# Fitting an antibody to a glutaredoxin family protein

A tryptophan at the end of a helix, just ahead of a proline–leucine loop, marks this site on a bacterial glutaredoxin family protein. The binder is an antibody Fv. All structures and outcomes here come from prediction, not from measurement.

Target: MANFTRVEGKDKGRIELYAISTCVWCKKARNLLDERGVEYFYIYVDLLESEENSKIKEDIKKWNPLCSFPTLIFDGERCVVGFDEGKILKELG

Starting antibody: VH: EVKLEESGGGLVQPGGSMKLSCAASGFNFKKQPMDWVRQSPEKGLEWVAEIEPKSRNYAIHYAESVKGRFTVSRDDSKSSVYLQMNSLRAEDTGIYYCSGVQLAYWGQGTLVTVSA VL: QVVLTQSPGIMSASPGEKVTITCSASSSVYNVYWFQQKPGTSPKLWIYSTSQLVSGVPARFRGSGSGTSYSLTISRMEAEDAATYYCQQEYNDIITFGGGTKLEIK

Numbering is sequential along each chain. Replacements are always in the antibody, and other residues belong to the target unless labelled heavy-chain or light-chain. Each mutant is built on and compared with the reference, the best design so far.

## Mutant 1

For heavy-chain Gln32Ser with Tyr105Trp, the takeaway is that predicted binding holds steady. Serine in CDR-H1 loses the hydrogen bond to the Trp63 backbone. Tryptophan in CDR-H3 still covers Pro65 and Leu66, but lacks tyrosine's bond to the Leu66 backbone. Neither bond appears essential, and the reference stands.

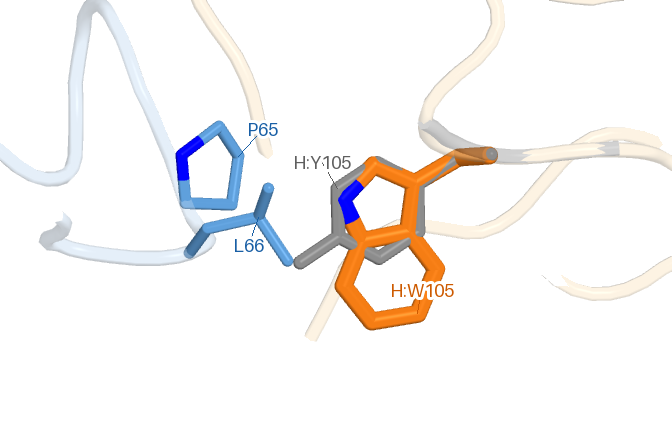
Heavy-chain Tyr105Trp beside Pro65 and Leu66, with the old side chain gray, the new one orange and target residues blue. Only one of the repeated predictions is pictured each time, with dashes for its possible hydrogen bonds; a bond that most other predictions lack is treated as absent in the text.

## Mutant 2

After heavy-chain Ser55Gly and light-chain Asp93Glu, predicted binding deteriorates sharply. The CDR-H2 serine lies against Glu77 and Arg78, and the CDR-L3 aspartate forms a salt bridge with Lys90. Removing one side chain and lengthening the other leaves no reliably modelled complex, and either change could be responsible.

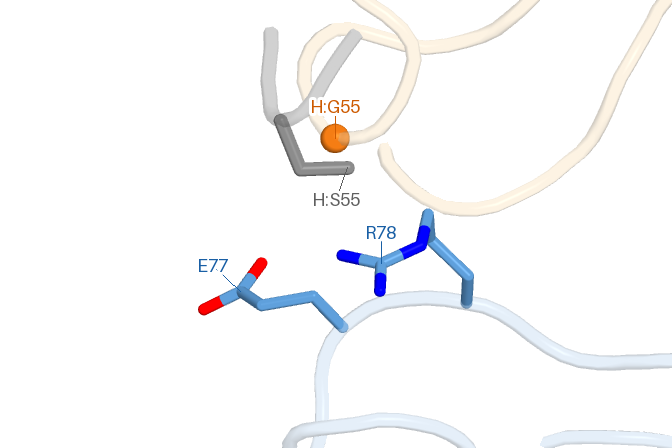
Heavy-chain Ser55Gly near Glu77 and Arg78.

## Mutant 3

Relative to the reference, heavy-chain Lys31Ile with Gln32Gly is predicted to bind better. Isoleucine keeps lysine's contact with Trp63 but gives up Glu77 and the Gly76 backbone. Glycine drops the bond to Trp63, and bonds to the Lys62 and Leu66 backbones also disappear. These losses do not explain the gain. The mutant becomes the reference.

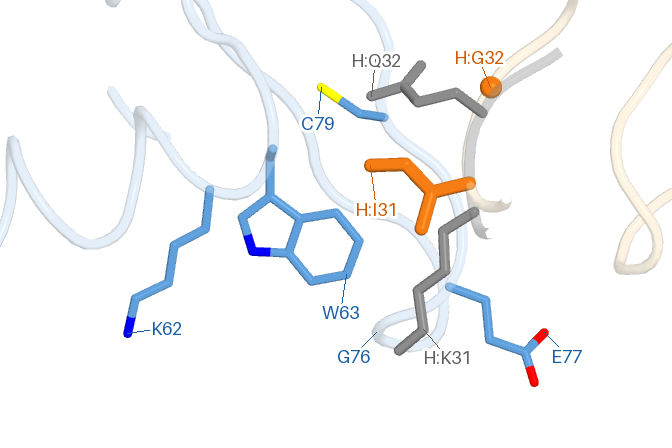
Heavy-chain Lys31Ile and Gln32Gly near Trp63, Gly76 and Glu77.

## Mutant 4

With heavy-chain Asn28Asp and Ala104Leu, predicted binding strength is far below that of the reference. The CDR-H1 asparagine only grazes Lys62, while the CDR-H3 alanine rests on Leu66. Leucine may crowd that contact, or the added charge may be unwelcome, but the resulting structure is too uncertain to tell.

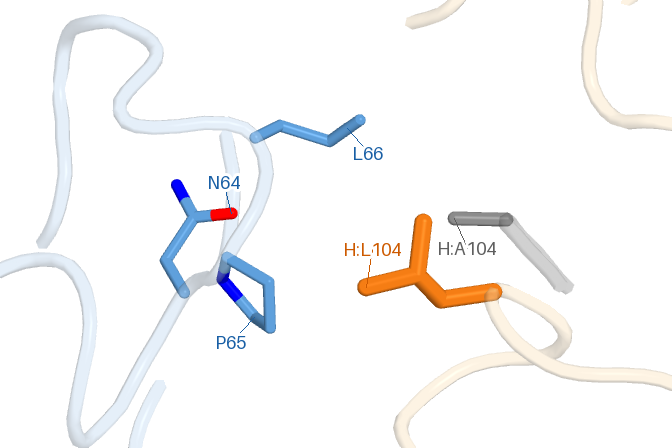
Heavy-chain Ala104Leu beside Asn64, Pro65 and Leu66.

## Mutant 5

Heavy-chain Ser55Gln with light-chain Tyr30Gly renders the binder much less potent in the prediction. Glutamine brings a longer side chain to Glu77 and Arg78. Glycine removes the CDR-L1 ring that covers Glu85, Gly86 and Leu89. No dependable binding arrangement emerges, so crowding and lost packing remain conjectures.

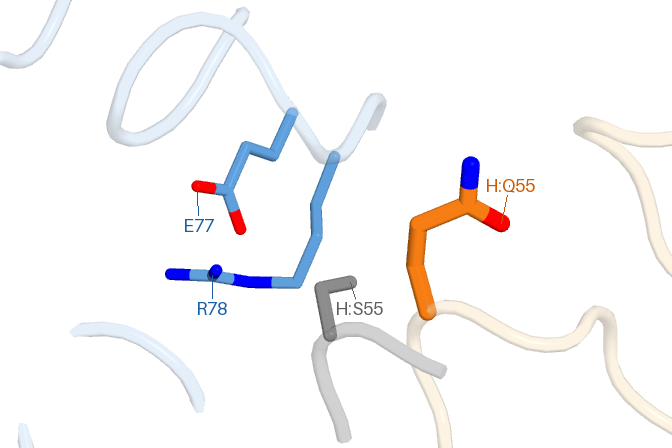
Heavy-chain Ser55Gln near Glu77 and Arg78.

## Mutant 6

Given heavy-chain Ala104Gly and Tyr105Arg, predicted binding drops steeply. Alanine and tyrosine form a nonpolar cover for the Pro65–Leu66 loop, which glycine and arginine scarcely reach. Heavy-chain Phe27 gains contact with Pro65 and heavy-chain Gln102 bonds to Asp84, apparently without making up for the loss.

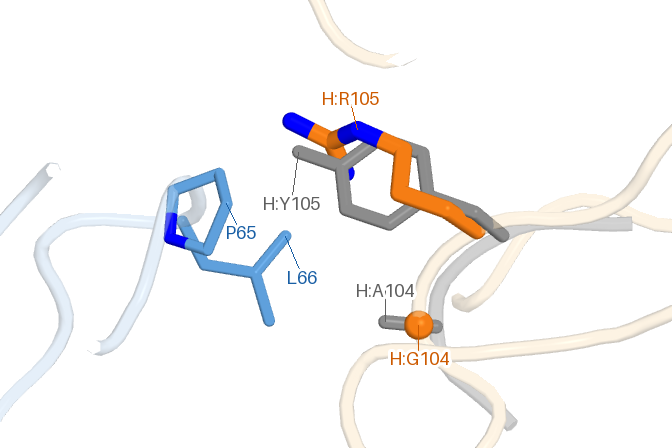
Heavy-chain Ala104Gly and Tyr105Arg beside Pro65 and Leu66.

## Mutant 7

For heavy-chain Ile31Arg with Gly32His, the prediction is that binding improves. Arginine retains isoleucine's contact with Trp63 and extends to a salt bridge with Glu77. Where glycine offers no lasting contact, histidine bonds to the Trp63 backbone and lies against Cys79. Either may contribute, and both pass into the new reference.

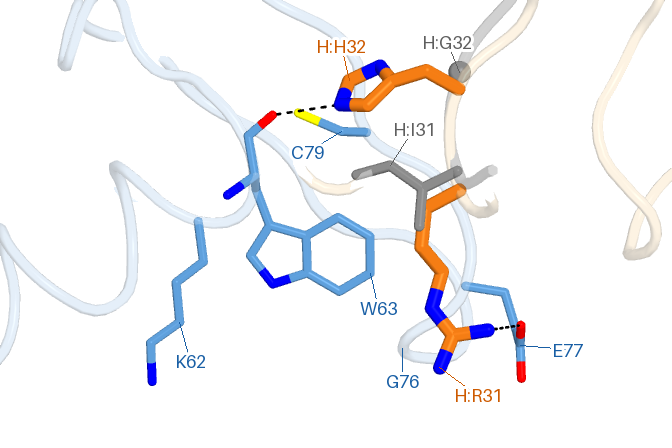
Heavy-chain Ile31Arg and Gly32His near Trp63, Glu77 and Cys79.

## Mutant 8

After heavy-chain Asn28Asp and light-chain Val54Tyr, modelled binding deteriorates. Tyrosine in CDR-L2 settles against Leu66, which valine hardly reaches. However, aspartate loses the backbone hydrogen bond that asparagine makes with Lys62 in this reference, and heavy-chain Arg31 loses its salt bridge to Glu77. A disturbed CDR-H1 may outweigh the extra packing.

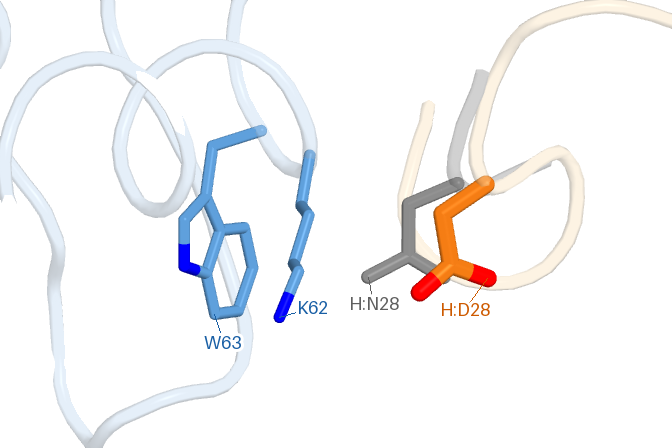
Heavy-chain Asn28Asp near Lys62 and Trp63.

## Mutant 9

Compared with the reference, heavy-chain Asn28Ser with Ser55Lys is expected to bind far worse. The original residues hydrogen-bond to Lys62 and Arg78, respectively. Lysine would place a long, positive side chain beside Arg78, inviting repulsion, but no trustworthy structure is available to check this.

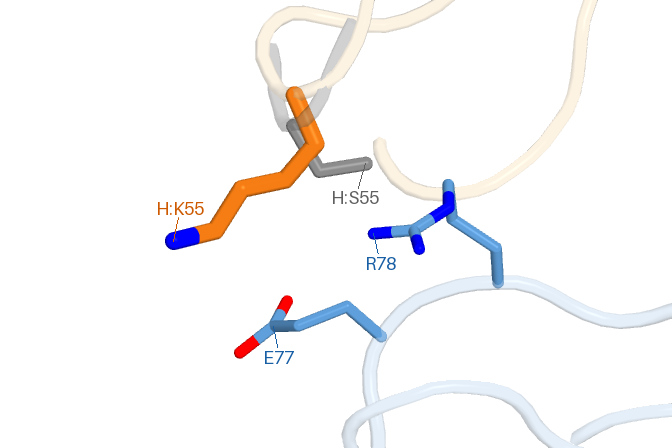
Heavy-chain Ser55Lys near Glu77 and Arg78.

## Mutant 10

With heavy-chain Ser55Thr and light-chain Tyr48Phe, computed binding strength is higher than for the reference. Threonine stays against Glu77 and Arg78 but loses serine's hydrogen bond to Arg78. In the framework, phenylalanine keeps tyrosine's contact with Gly82 and adds Ser68, perhaps because the ring seats more closely without its hydroxyl. This becomes the reference.

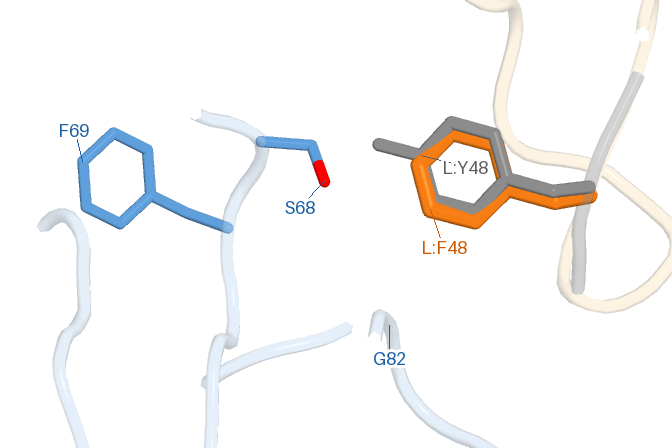
Light-chain Tyr48Phe beside Ser68, Phe69 and Gly82.

## Mutant 11

Heavy-chain Thr55Ser with light-chain Glu90Trp makes the binder more potent, as modelled. The restored serine regains its bond to Arg78. In CDR-L3, tryptophan trades glutamate's salt bridge with Lys87 for packing across Gly86, Lys87 and Lys90, and light-chain Asn31 gains a bond to the Glu85 backbone. Lysine's hydrocarbon stem can support an aromatic ring, which may be worth more than an exposed ion pair. Both replacements carry forward.

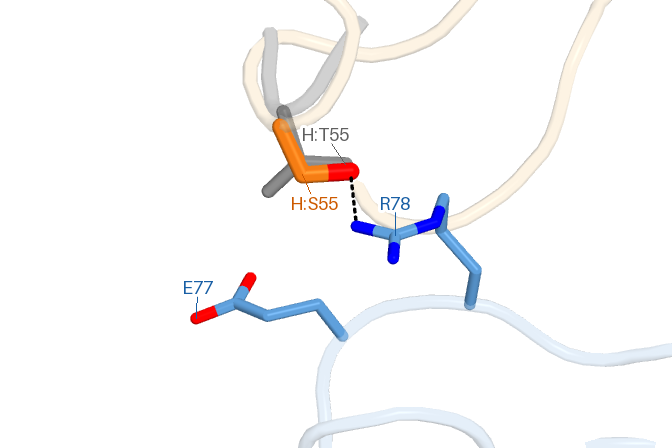
Heavy-chain Thr55Ser near Glu77 and Arg78.

## Mutant 12

Given heavy-chain Arg56Gln and light-chain Trp90Glu, predicted binding falls a long way. Glutamine in CDR-H2 escapes arginine's repulsion from Arg78 and Lys90, but keeps only the Arg78 contact and forfeits a salt bridge with Glu91. Glutamate recovers the Lys87 bridge at the expense of tryptophan's broad packing. The bonds gained in mutant 11 also vanish. Relieving repulsion apparently cannot repay these losses.

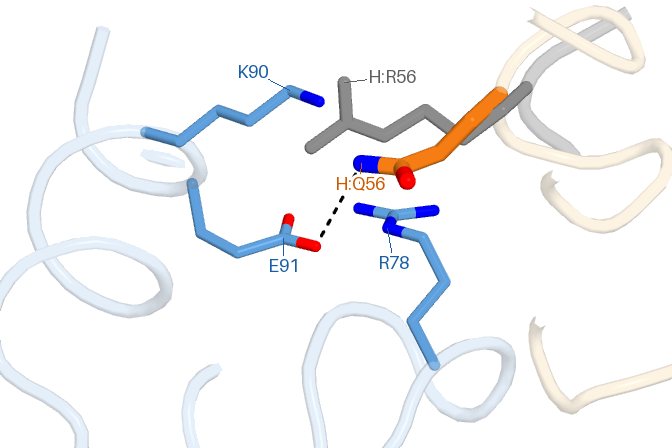
Heavy-chain Arg56Gln near Arg78, Lys90 and Glu91.

## Mutant 13

For heavy-chain Asn28Leu with Gln102Lys, the computed result is that binding deteriorates. Leucine preserves the backbone bond to Lys62 and adds packing on Lys62 and Trp63. The CDR-H3 glutamine fits against Val80, Val81 and Lys87 and bonds to the Val81 backbone, whereas lysine merely brushes the like-charged Lys87. Losing that anchor is the likelier cause.

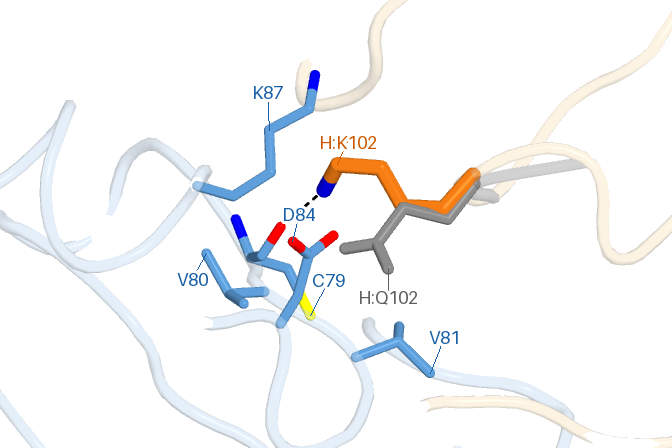
Heavy-chain Gln102Lys near Val80, Val81 and Lys87.

## Mutant 14

After heavy-chain Arg31Phe and His32Met, predicted binding remains comparable. Phenylalanine still contacts Trp63 and Glu77, and methionine still contacts Cys79, but the salt bridge and backbone hydrogen bond are gone. Heavy-chain Asn28 adds packing on Lys62. Nonpolar contact seems an adequate substitute here, and the reference is unchanged.

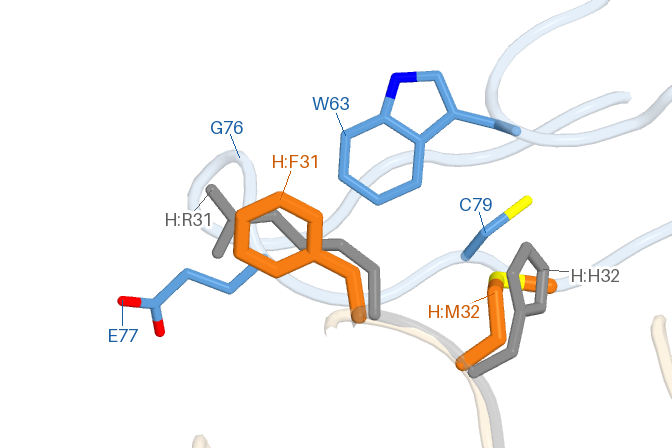
Heavy-chain Arg31Phe and His32Met near Trp63, Glu77 and Cys79.

## Mutant 15

Against the reference, light-chain Asn31His with Ser49Met is predicted to bind much worse. Histidine shifts the CDR-L1 backbone contact from Glu85 to Phe83. In CDR-L2, methionine exchanges serine's bond to the Phe83 backbone for packing along Gly82, Phe83 and Asp84. Neighbouring contacts with Trp25, Val80 and Gly82 are lost, suggesting that the added bulk pushes the surfaces apart.

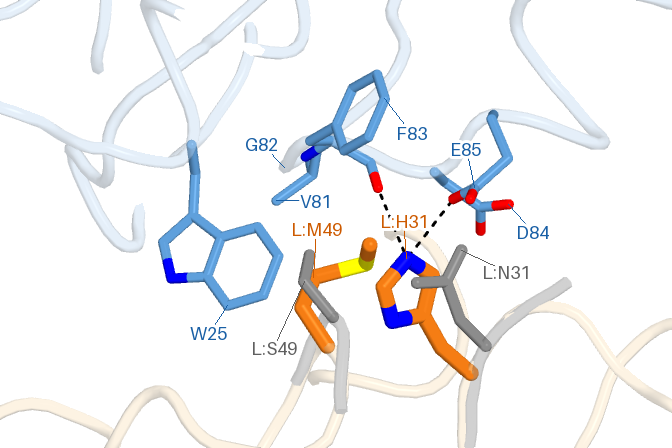
Light-chain Asn31His and Ser49Met near Gly82, Phe83, Asp84 and Glu85.

## Mutant 16

With light-chain Tyr30Asn and Trp90Leu, predicted binding strength is far lower than for the reference. The two rings together span Glu85, Gly86, Lys87, Leu89 and Lys90. Asparagine retains only Glu85 and leucine only Lys87, while heavy-chain Asn28 loses its bond to Lys62. The smaller side chains probably leave too much of this helix uncovered.

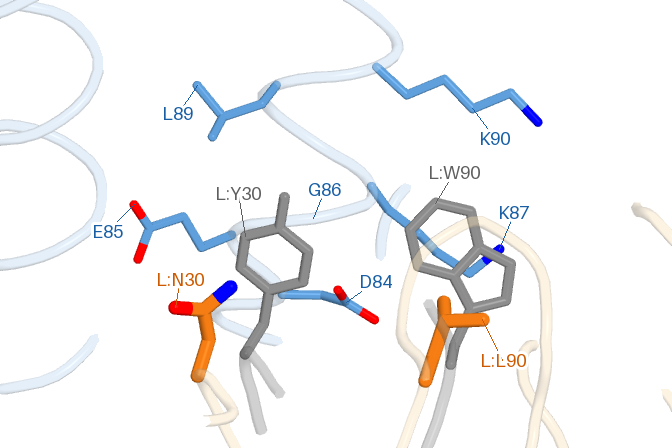
Light-chain Tyr30Asn and Trp90Leu near Glu85, Gly86, Lys87, Leu89 and Lys90.

## What the target asks of a binder

The best design is mutant 11, which has a confidently modelled interface and is predicted to bind far better than the starting antibody. It differs from the start by heavy-chain Lys31Arg and Gln32His and light-chain Tyr48Phe and Glu90Trp.

Final antibody: VH: EVKLEESGGGLVQPGGSMKLSCAASGFNFKRHPMDWVRQSPEKGLEWVAEIEPKSRNYAIHYAESVKGRFTVSRDDSKSSVYLQMNSLRAEDTGIYYCSGVQLAYWGQGTLVTVSA VL: QVVLTQSPGIMSASPGEKVTITCSASSSVYNVYWFQQKPGTSPKLWIFSTSQLVSGVPARFRGSGSGTSYSLTISRMEAEDAATYYCQQWYNDIITFGGGTKLEIK

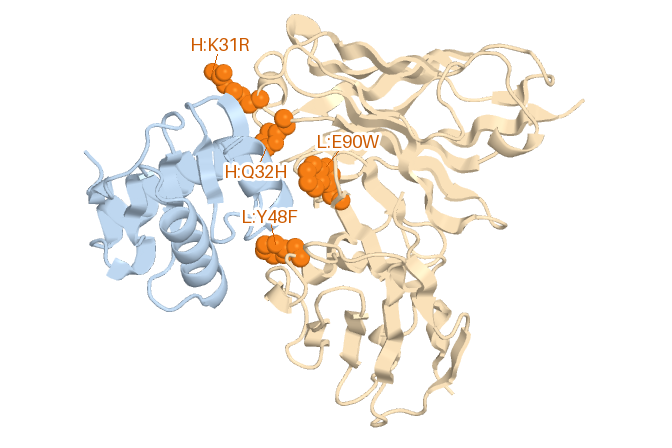
The final complex, with the target pale blue, the antibody pale orange and side chains that differ from the start as orange spheres.

Because replacements come in pairs, preferences at single positions are inferences. The predictions favor broad aromatic cover: light-chain Tyr30 and Trp90 on the helix from Glu85 to Lys90, light-chain Phe48 against Ser68 and Gly82, and a ring at heavy-chain 105, beside Ala104 of the same chain, over Pro65 and Leu66. Heavy-chain 31 and 32 accept either polar or nonpolar side chains against Trp63, Glu77 and Cys79.

Elsewhere they favor well-fitted polar groups. These include heavy-chain Gln102 at the Val81 backbone, compact light-chain Asn31 and Ser49 along the backbone from Phe83 to Glu85, and serine or threonine at heavy-chain 55. Heavy-chain Arg56 and light-chain Asp93 supply salt bridges to Glu91 and Lys90.

The predictions argue against stripping away the aromatic cover, adding bulk beside Phe83, or placing lysine next to Arg78 or Lys87. Aspartate at heavy-chain 28 and glycine or long side chains at heavy-chain 55 also appear only in mutants with weaker predicted binding.